Interviewer: A tryptophan stands out among the helices and loops of this site. It belongs to a SWIM-type domain-containing protein from Phytophthora parasitica, and we have a 65-residue helical minibinder to change.

The target, possibly one domain of the protein: MAMCVKALVAHDRRVSNEYQYRLSRIGRFVNSSYDEEMTTVLRFTTHYVAQQIEQQYATALAKAETYNYVDDSDGGDFVVVNGVFSEHKVNLVDWRCDCDFSVSMKLPCRHAIAYRRHIKVSGPLIPWGGIDERIIQDNILDFP

The starting binder: KEERLRRFFYLFAYFLYYYYRNGDFKKLEYIYKRAERYFKKNGSEYYYYLAKDFFEFFYRKFFKQ

This is the structural model for those sequences.
């Protein structure tokens, strides 16, 4: 009848503690917007997905001011994000990008996040509309 | 303070998904309106827009198939 609840709780806490430790080493801003966004990502996705998003998020914060942004002249459906050796379109409705990461992983890429930082959006920098719905749905109930 | 806002958002996300899964749009909309008032009253711009993102995500899927 009783499951091995002790073992499950210990495993979950170790994984959560290790991730939180890593967050604290990256950001010295406990309760910062960075830490708050990554905590939310971890809550509603997996550790693997959170690691993938964090790499994009950290890169976006580091490079947002180095990208060049060209607005869509035909009504603002897209922005072109230019790097040194790259040019990518970000859709402003669903926040998907034509870069390899966005296409293959179906997660928000550094270009979308960097643009949202560039325009100083009032909400999250990580655009949740860009995350595959199956990832979110699968994980909402994991920690009731 | 911020911990309280985060916990409220987690409850909101849980019930939002629950009502979405059960096809109960009226309760889906109700829980969103409750969350909207709560975050606006407590001055949380971040959670206000995050809650809007979550609601619009499930709204689009629910009505735009």
């Amino acid at each position: 009848m009783a499951m091995c609840v002790k073992a499950l709780v210990a495993h979950d806490r170790r994984v959560s503690n290790e991730y939180q430790y890593r967050l604290s080493r990256i950001g010295r801003f406990v309760n910062s917007s960075y830490d708050e966004e990554m905590t939310t990502v971890l809550r509603f996705t997996t550790h693997y997905v959170a690691q993938q998003i964090e790499q994009q998020y950290a890169t976006a914060l580091a490079k947002a001011e180095t990208y060049n942004y060209v607005d869509d002249s035909d009504g603002g459906d897209f922005v072109v994000v230019n790097g040194v050796f790259s040019e990518h379109k970000v859709n402003l409705v669903d926040w998907r990008c034509d870069c390899d990461f966005s296409v293959s992983m179906k997660l928000p890429c550094r270009h979308a996040i960097a643009y949202r930082r560039h325009i100083k959006v009032s909400g999250p920098l990580i655009p949740w509309g860009g995350i595959d719905e199956r990832i979110i749905q699968d994980n909402i109930l994991d920690f009731p | 303070k911020e911990e309280r806002l985060r916990r409220f958002f987690y409850l909101f996300a849980y019930f939002l998904y629950y009502y979405y899964r059960n096809g109960d749009f009226k309760k889906l909309e109700y829980i969103y309106k409750r969350a909207e008032r709560y975050f606006k009253k407590n001055g949380s711009e971040y959670y206000y827009y995050l809650a809007k993102d979550f609601f619009e995500f499930f709204y689009r899927k629910f009505f735009k198939q």

How much is known about the pair?

Designer: Every structure and effect here is a model's prediction, untested by experiment.

Interviewer: Could Y10F with Y47P cost the binder some of its grip?

Designer: Yes, the predicted grip loosens sharply, and no reliable pose emerges. Binder Tyr10 lies against target Arg43 and Phe44, while binder Tyr47 hydrogen-bonds to target Glu36. Both lose a hydroxyl, and proline may also disrupt the third helix. The starting design remains the current lead.

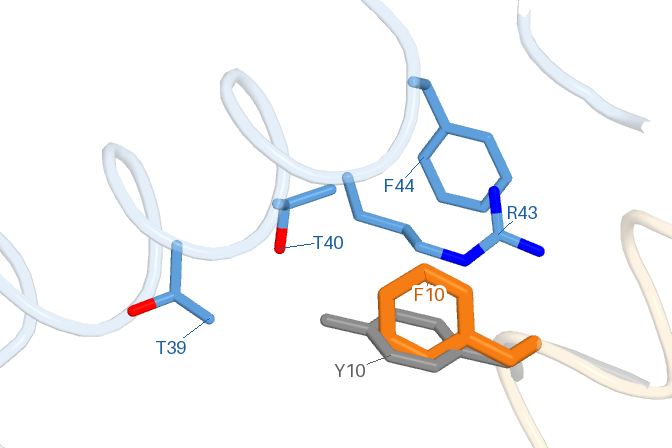
Y10F overlaid on the earlier pose near target Thr40, Arg43 and Phe44, with the old side chain gray, the new orange and target residues blue. Dashes in these pictures mark polar contacts in a single prediction; the discussion ignores those that don't recur across predictions.

Interviewer: What are Y47R and F58V likely to do to binding?

Designer: Likely diminish it greatly; the model cannot place this mutant with confidence. Arginine might seem a good partner for target Glu36, but it replaces a ring that already packs and bonds there. Valine may also fall short of target Ile140, which binder Phe58 touches.

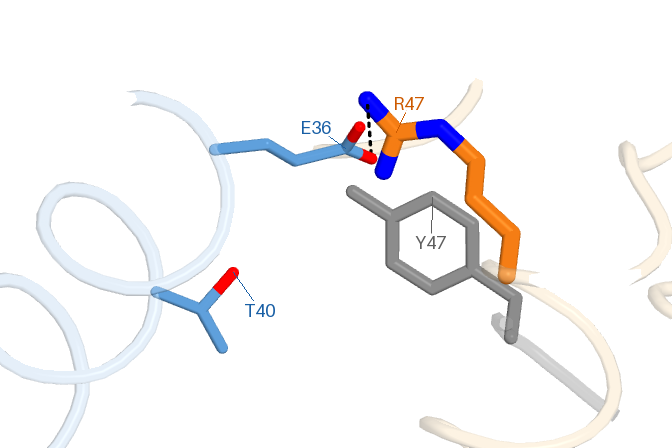
Y47R with target Glu36 and Thr40.

Interviewer: Would E2R with L50N be a step backward?

Designer: No, a predicted step forward, and this becomes the current lead. Binder Leu50 only packs against target Pro124 and Trp128; asparagine keeps the proline contact and hydrogen-bonds to the tryptophan. Binder Arg2 reaches target Glu36, where the old glutamate had no steady partner. Binder Phe9 also gains target Thr40 and Trp128, though binder Phe54 leaves target Phe44. Either change could be responsible.

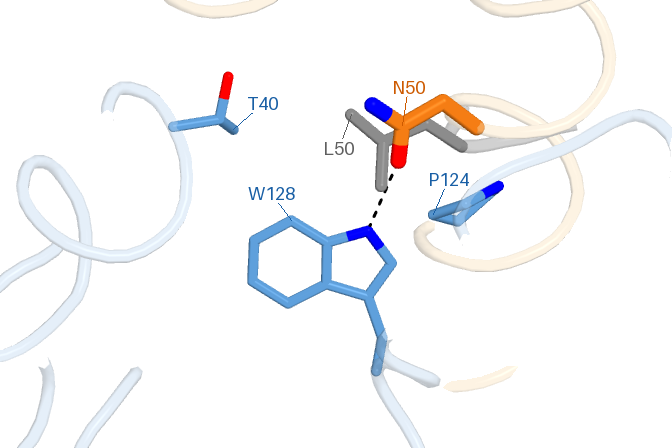
L50N with target Thr40, Pro124 and Trp128.

Interviewer: Would ordering Y10E with R60I give me a better binder?

Designer: No, a much worse one by prediction, with no dependable pose. Binder Tyr10 now rests on target Thr40, Arg43, Phe44 and Phe143, a largely nonpolar patch that probably suits a ring better than a carboxylate. Binder Arg60 only grazes target Val93 and Asp94, but its loss may contribute.

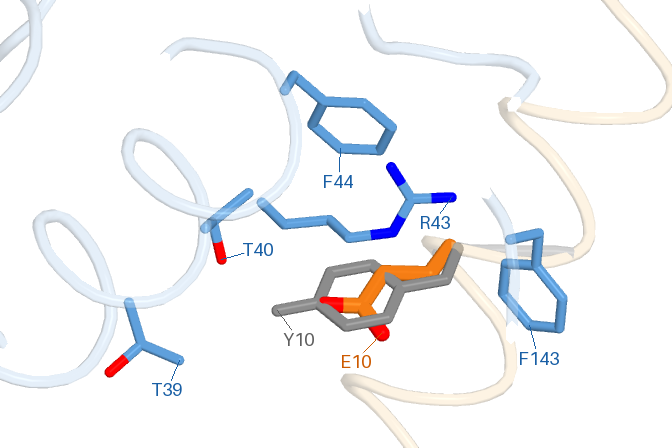
Y10E overlaid on the earlier pose near target Arg43, Phe44 and Phe143.

Interviewer: Is the D53E mutant predicted to bind less well than the current lead?

Designer: No, better binding is expected, so we keep it. Binder Asp53 touches target Trp128 and hydrogen-bonds to its backbone. Glutamate trades that for a salt bridge with target Arg116, presumably because its extra methylene carries the charge far enough.

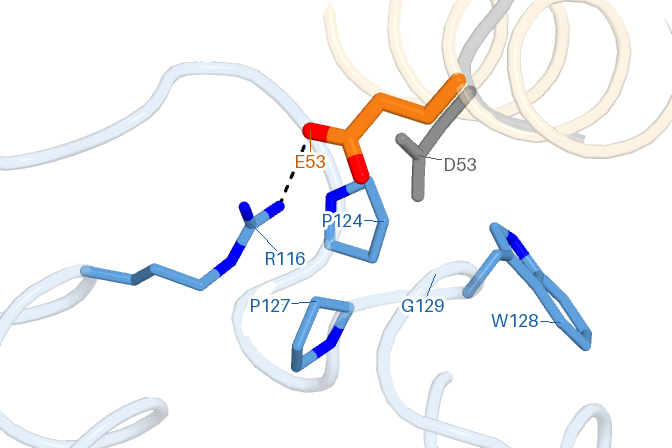
D53E with target Arg116 and Trp128.

Interviewer: Does the mutant with K61L and K64R hold on more tightly?

Designer: Seemingly not; its computed grip loosens badly, leaving its position uncertain. Binder Lys61 lies against target Glu133, and leucine removes a positive charge there. Binder Lys64, in the terminal loop, has no steady partner. This pair alone cannot show which change hurts.

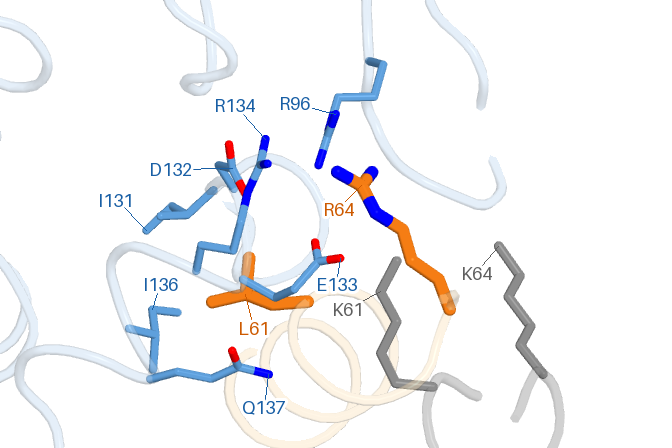
K61L and K64R overlaid on the earlier pose near target Glu133, Arg134 and Gln137.

Interviewer: Could K61L with F63L cost some grip?

Designer: Yes, the modelled grip loosens. Binder Leu61 still touches target Glu133, and binder position 63 makes no lasting contact either way. Farther off, binder Phe9 loses target Thr40, Phe44 and Trp128, while binder Phe54 regains target Phe44. That rearrangement may be the cost, though its cause is unclear.

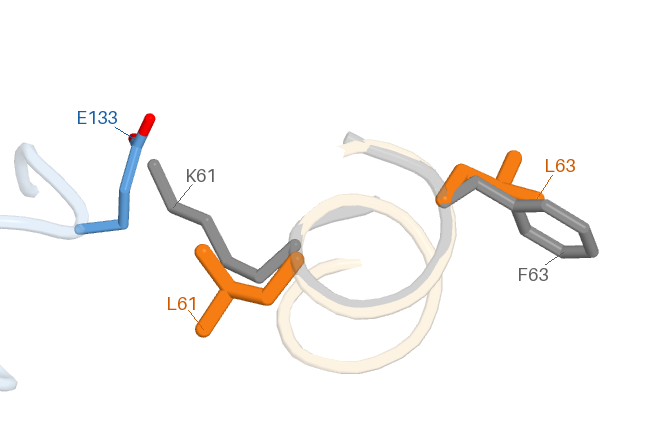
K61L and F63L near target Glu133, with the old binder overlaid on the new pose.

Interviewer: What is F57I with K61L likely to do?

Designer: It is predicted to weaken binding severely, with no convincing complex. Binder Phe57 spreads over target Trp128, Gly129 and Glu133, and branched isoleucine probably cannot cover that surface as a flat ring does. The lysine beside target Glu133 goes too, so the blame is uncertain.

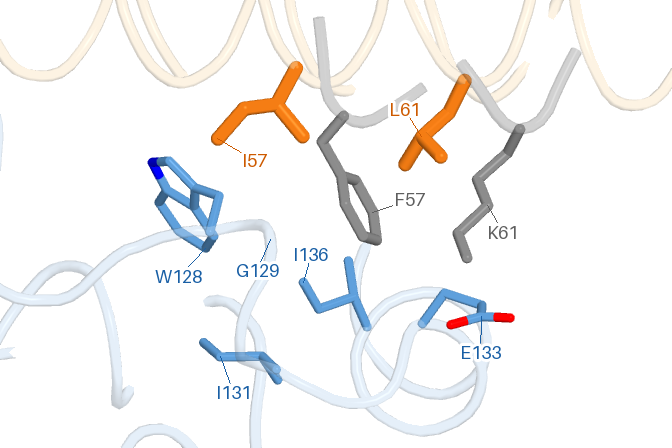
F57I and K61L overlaid on the earlier pose near target Trp128, Gly129 and Glu133.

Interviewer: Would N50M be a step backward?

Designer: Yes, predicted binding worsens greatly. Methionine packs against target Thr40, Pro124 and Trp128, but the hydrogen bond to the tryptophan disappears. Binder Phe9 loses target Thr40 and Trp128, and binder Phe54 loses target Ile140. Taken with the earlier leucine, this suggests that a compact polar residue fits best, bonding while leaving room for binder Phe9.

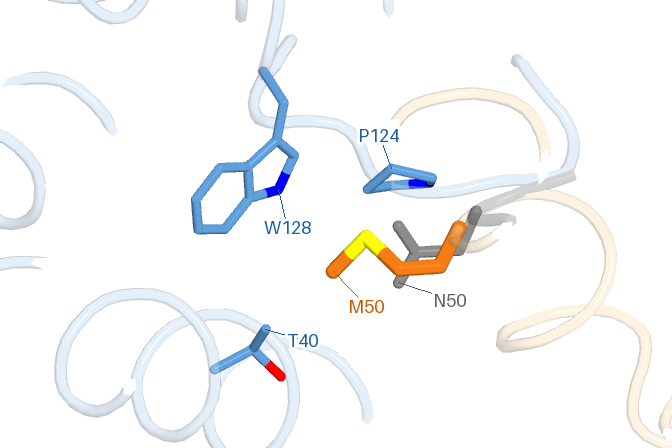
N50M with target Thr40, Pro124 and Trp128.

Interviewer: Would ordering Y49S with R60N get me a better binder?

Designer: No, a far poorer one is expected, and its pose is unresolved. Binder Tyr49 leans on target Ser122 in a loop, which little serine may not reach. Binder Arg60 just brushes target Val93. Both side chains shrink, and their effects cannot be separated.

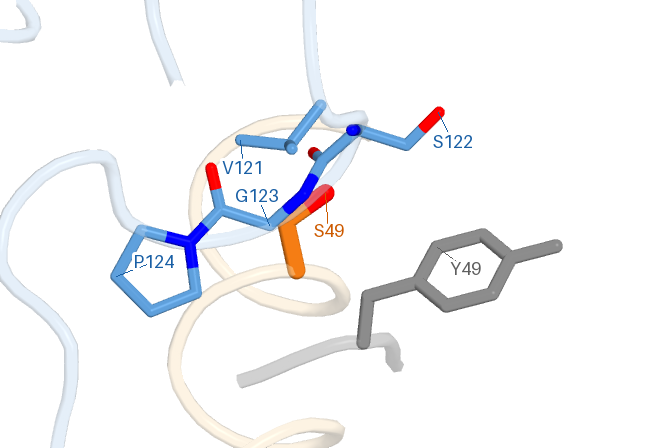
Y49S overlaid on the earlier pose near target Ser122, Gly123 and Pro124.

Interviewer: Is weaker binding expected from Y17D with F58V?

Designer: Yes, much weaker binding is predicted, without a trustworthy pose. Binder Tyr17 covers target Gln137, Ile140 and Leu141, so aspartate would put a charge against mostly greasy neighbors. Binder Phe58 only skims target Ile136 and Ile140, though both mutants carrying valine there fare badly.

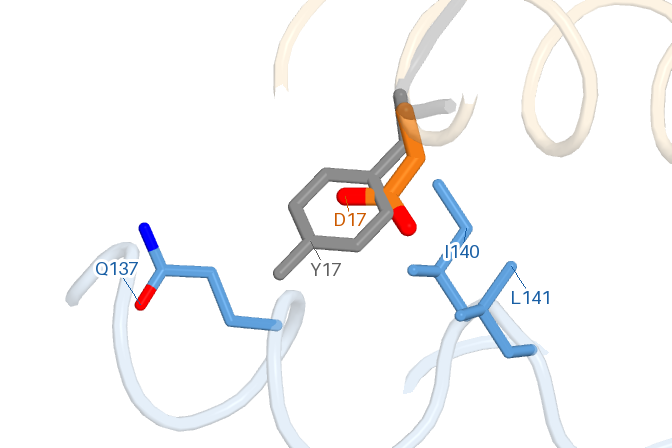
Y17D overlaid on the earlier pose near target Gln137, Ile140 and Leu141.

Interviewer: Does F9M with A13S hold the target more tightly?

Designer: Seemingly not; the predicted hold is far looser, and the binder shifts. Binder Phe9 sits against target Thr40, Phe44 and Trp128, whereas methionine finds no stable contact. Binder Ser13 touches target Phe44 as alanine does, but binder Tyr10 slips off it. Losing the ring is a plausible cause, although the added hydroxyl may matter.

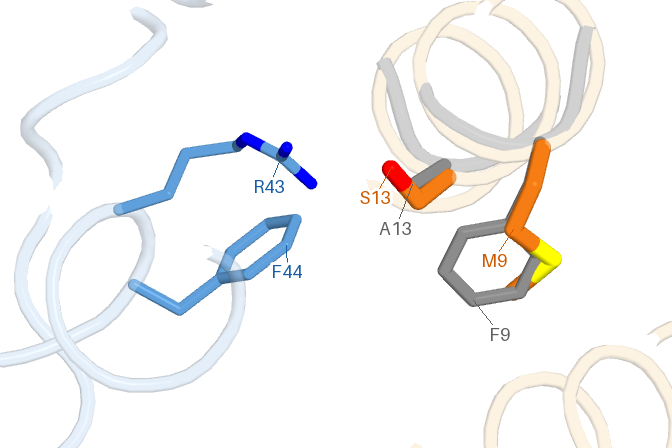
A13S and F9M near target Arg43 and Phe44, with the old binder overlaid on the new pose.

Interviewer: Could E53D with K61G loosen the grip?

Designer: Yes, drastically in the model, which settles on no clear arrangement. Aspartate shortens the binder side chain that reaches target Arg116, undoing an earlier gain. Glycine removes the side chain touching target Glu133 and may destabilize the binder's helix.

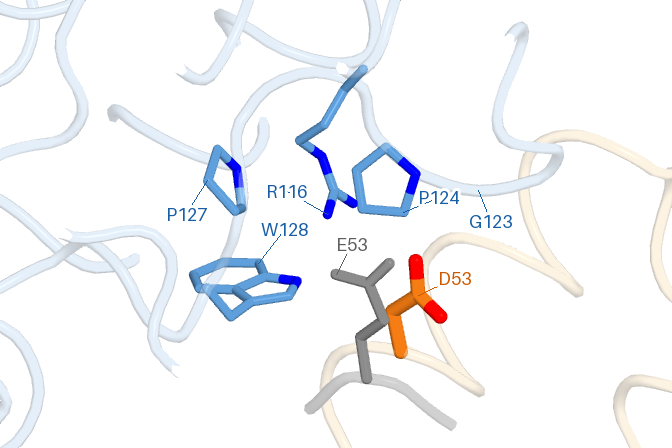
E53D overlaid on the earlier pose near target Arg116 and Trp128.

Interviewer: What's F54K likely to do to binding?

Designer: Likely diminish it greatly, with no credible docking in the model. Binder Phe54 packs against target Trp128 and Ile140. This change stands alone, so the inference is firmer: that hydrophobic surface favors a ring over a flexible, charged chain.

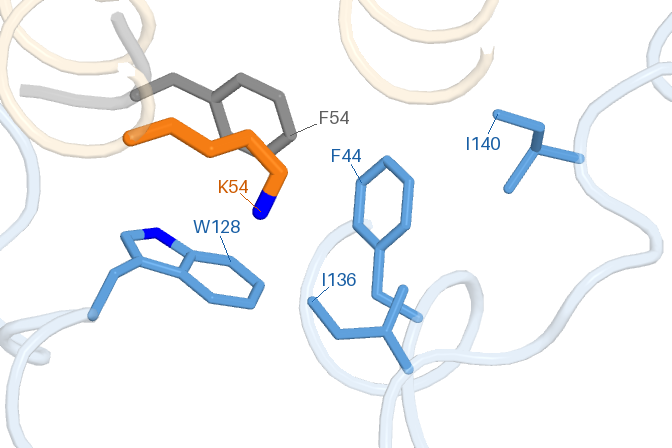
F54K with target Phe44, Trp128, Ile136 and Ile140.

Interviewer: Would F9L with E53S set the binder back?

Designer: Yes, computed binding worsens markedly, and the pose becomes doubtful. Leucine is hydrophobic but lacks the flat face that binder Phe9 offers target Phe44 and Trp128. Serine cannot form the salt bridge to target Arg116. Either loss might suffice.

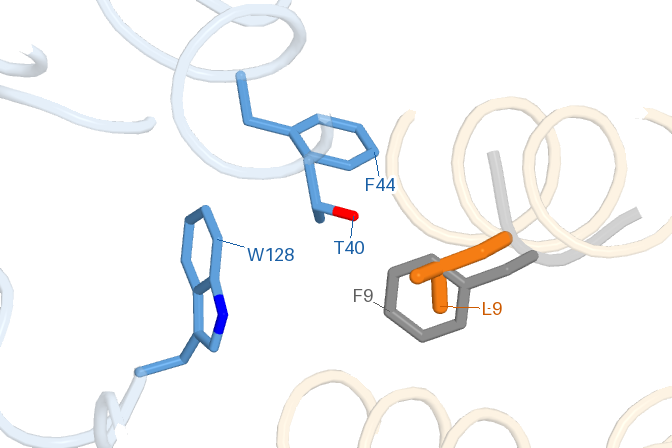
F9L with target Thr40, Phe44 and Trp128.

Interviewer: Would ordering R6I with F57D improve on what I have?

Designer: No, the prediction is a much worse binder that cannot be placed reliably. Isoleucine gives up the salt bridge from binder Arg6 to target Glu36. Aspartate replaces the ring over target Trp128 and Gly129, and may repel target Glu133.

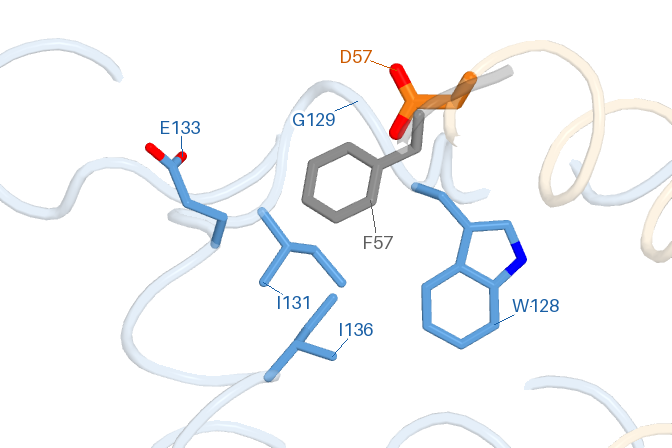
F57D overlaid on the earlier pose near target Trp128, Gly129 and Glu133.

Interviewer: Is the mutant with L28M and K61L expected to bind less well than the current lead?

Designer: No, better binding is predicted, and both changes carry forward. Binder position 28, in the second helix, has no steady target contact before or after, and binder Leu61 touches target Glu133 as lysine does. The contacts don't explain the gain. Since K61L fares worse in its other pairings, its companion seems to matter.

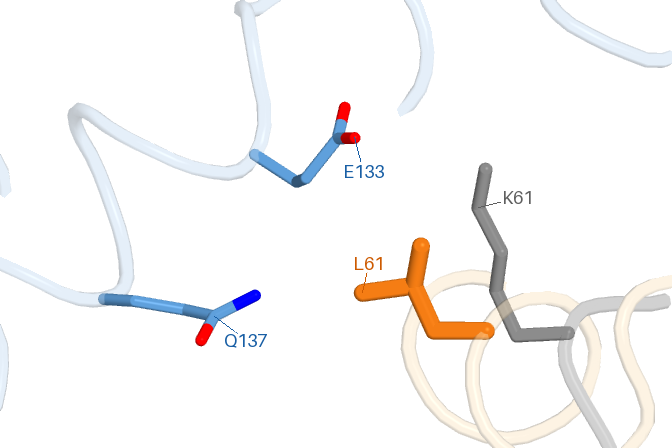
K61L with target Glu133 and Gln137.

Interviewer: Does the K64R mutant hold on more tightly?

Designer: Seemingly not; its modelled grip is far weaker. Binder Lys64 has no regular partner, and arginine merely grazes target Glu133 and Gln137. That hardly explains so large a drop, but it suggests K64R may account for the earlier loss when paired with K61L.

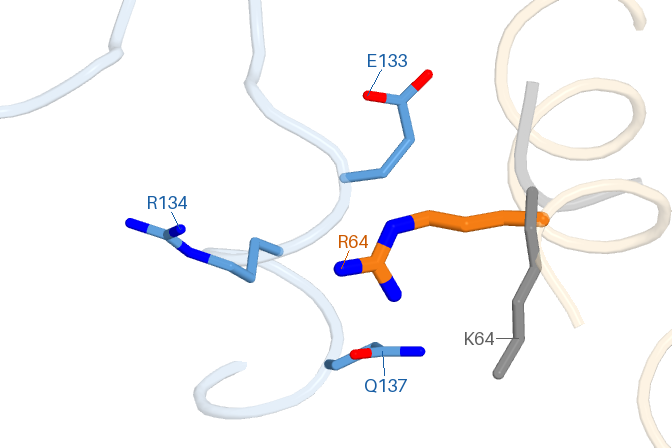
K64R near target Glu133, Arg134 and Gln137, with the old binder overlaid on the new pose.

Interviewer: Which design comes out best overall?

Designer: The one carrying E2R, L28M, L50N, D53E and K61L, predicted to be far better than the start, with a confidently modelled interface.

Its sequence: KRERLRRFFYLFAYFLYYYYRNGDFKKMEYIYKRAERYFKKNGSEYYYYNAKEFFEFFYRLFFKQ

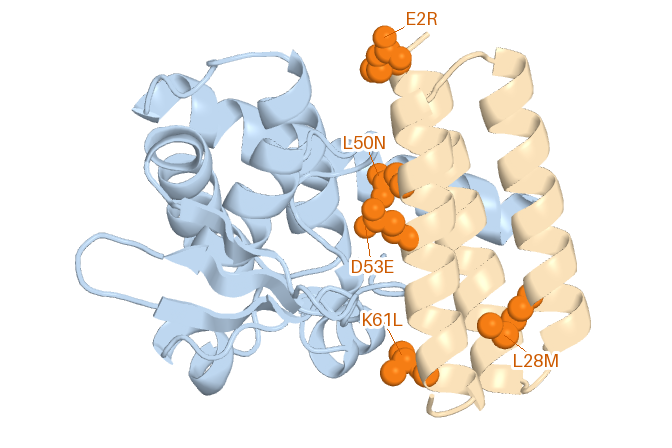
The final complex, with the target pale blue, the binder pale orange and side chains that differ from the start as orange spheres.

Interviewer: So what does this target want from a binder?

Designer: The predictions favor aromatic rings over its hydrophobic surface. Binder Phe9, Phe54 and Phe57 gather around target Trp128. Binder Phe9, Tyr10 and small Ala13 cover target Phe44, while binder Tyr17 and Phe58 meet target Ile140. Of these, only position 54 is changed on its own.

They also favor polar groups with the right reach: binder Asn50 bonding to target Trp128, binder Glu53 pairing with target Arg116, and binder Arg6 and Tyr47 engaging target Glu36. Binder position 61 can take leucine beside target Glu133, at least together with binder Met28.

They argue against shrinking those rings or swapping them for charges, against methionine at binder position 50 or arginine at 64, and, more tentatively, against proline or glycine in the third helix.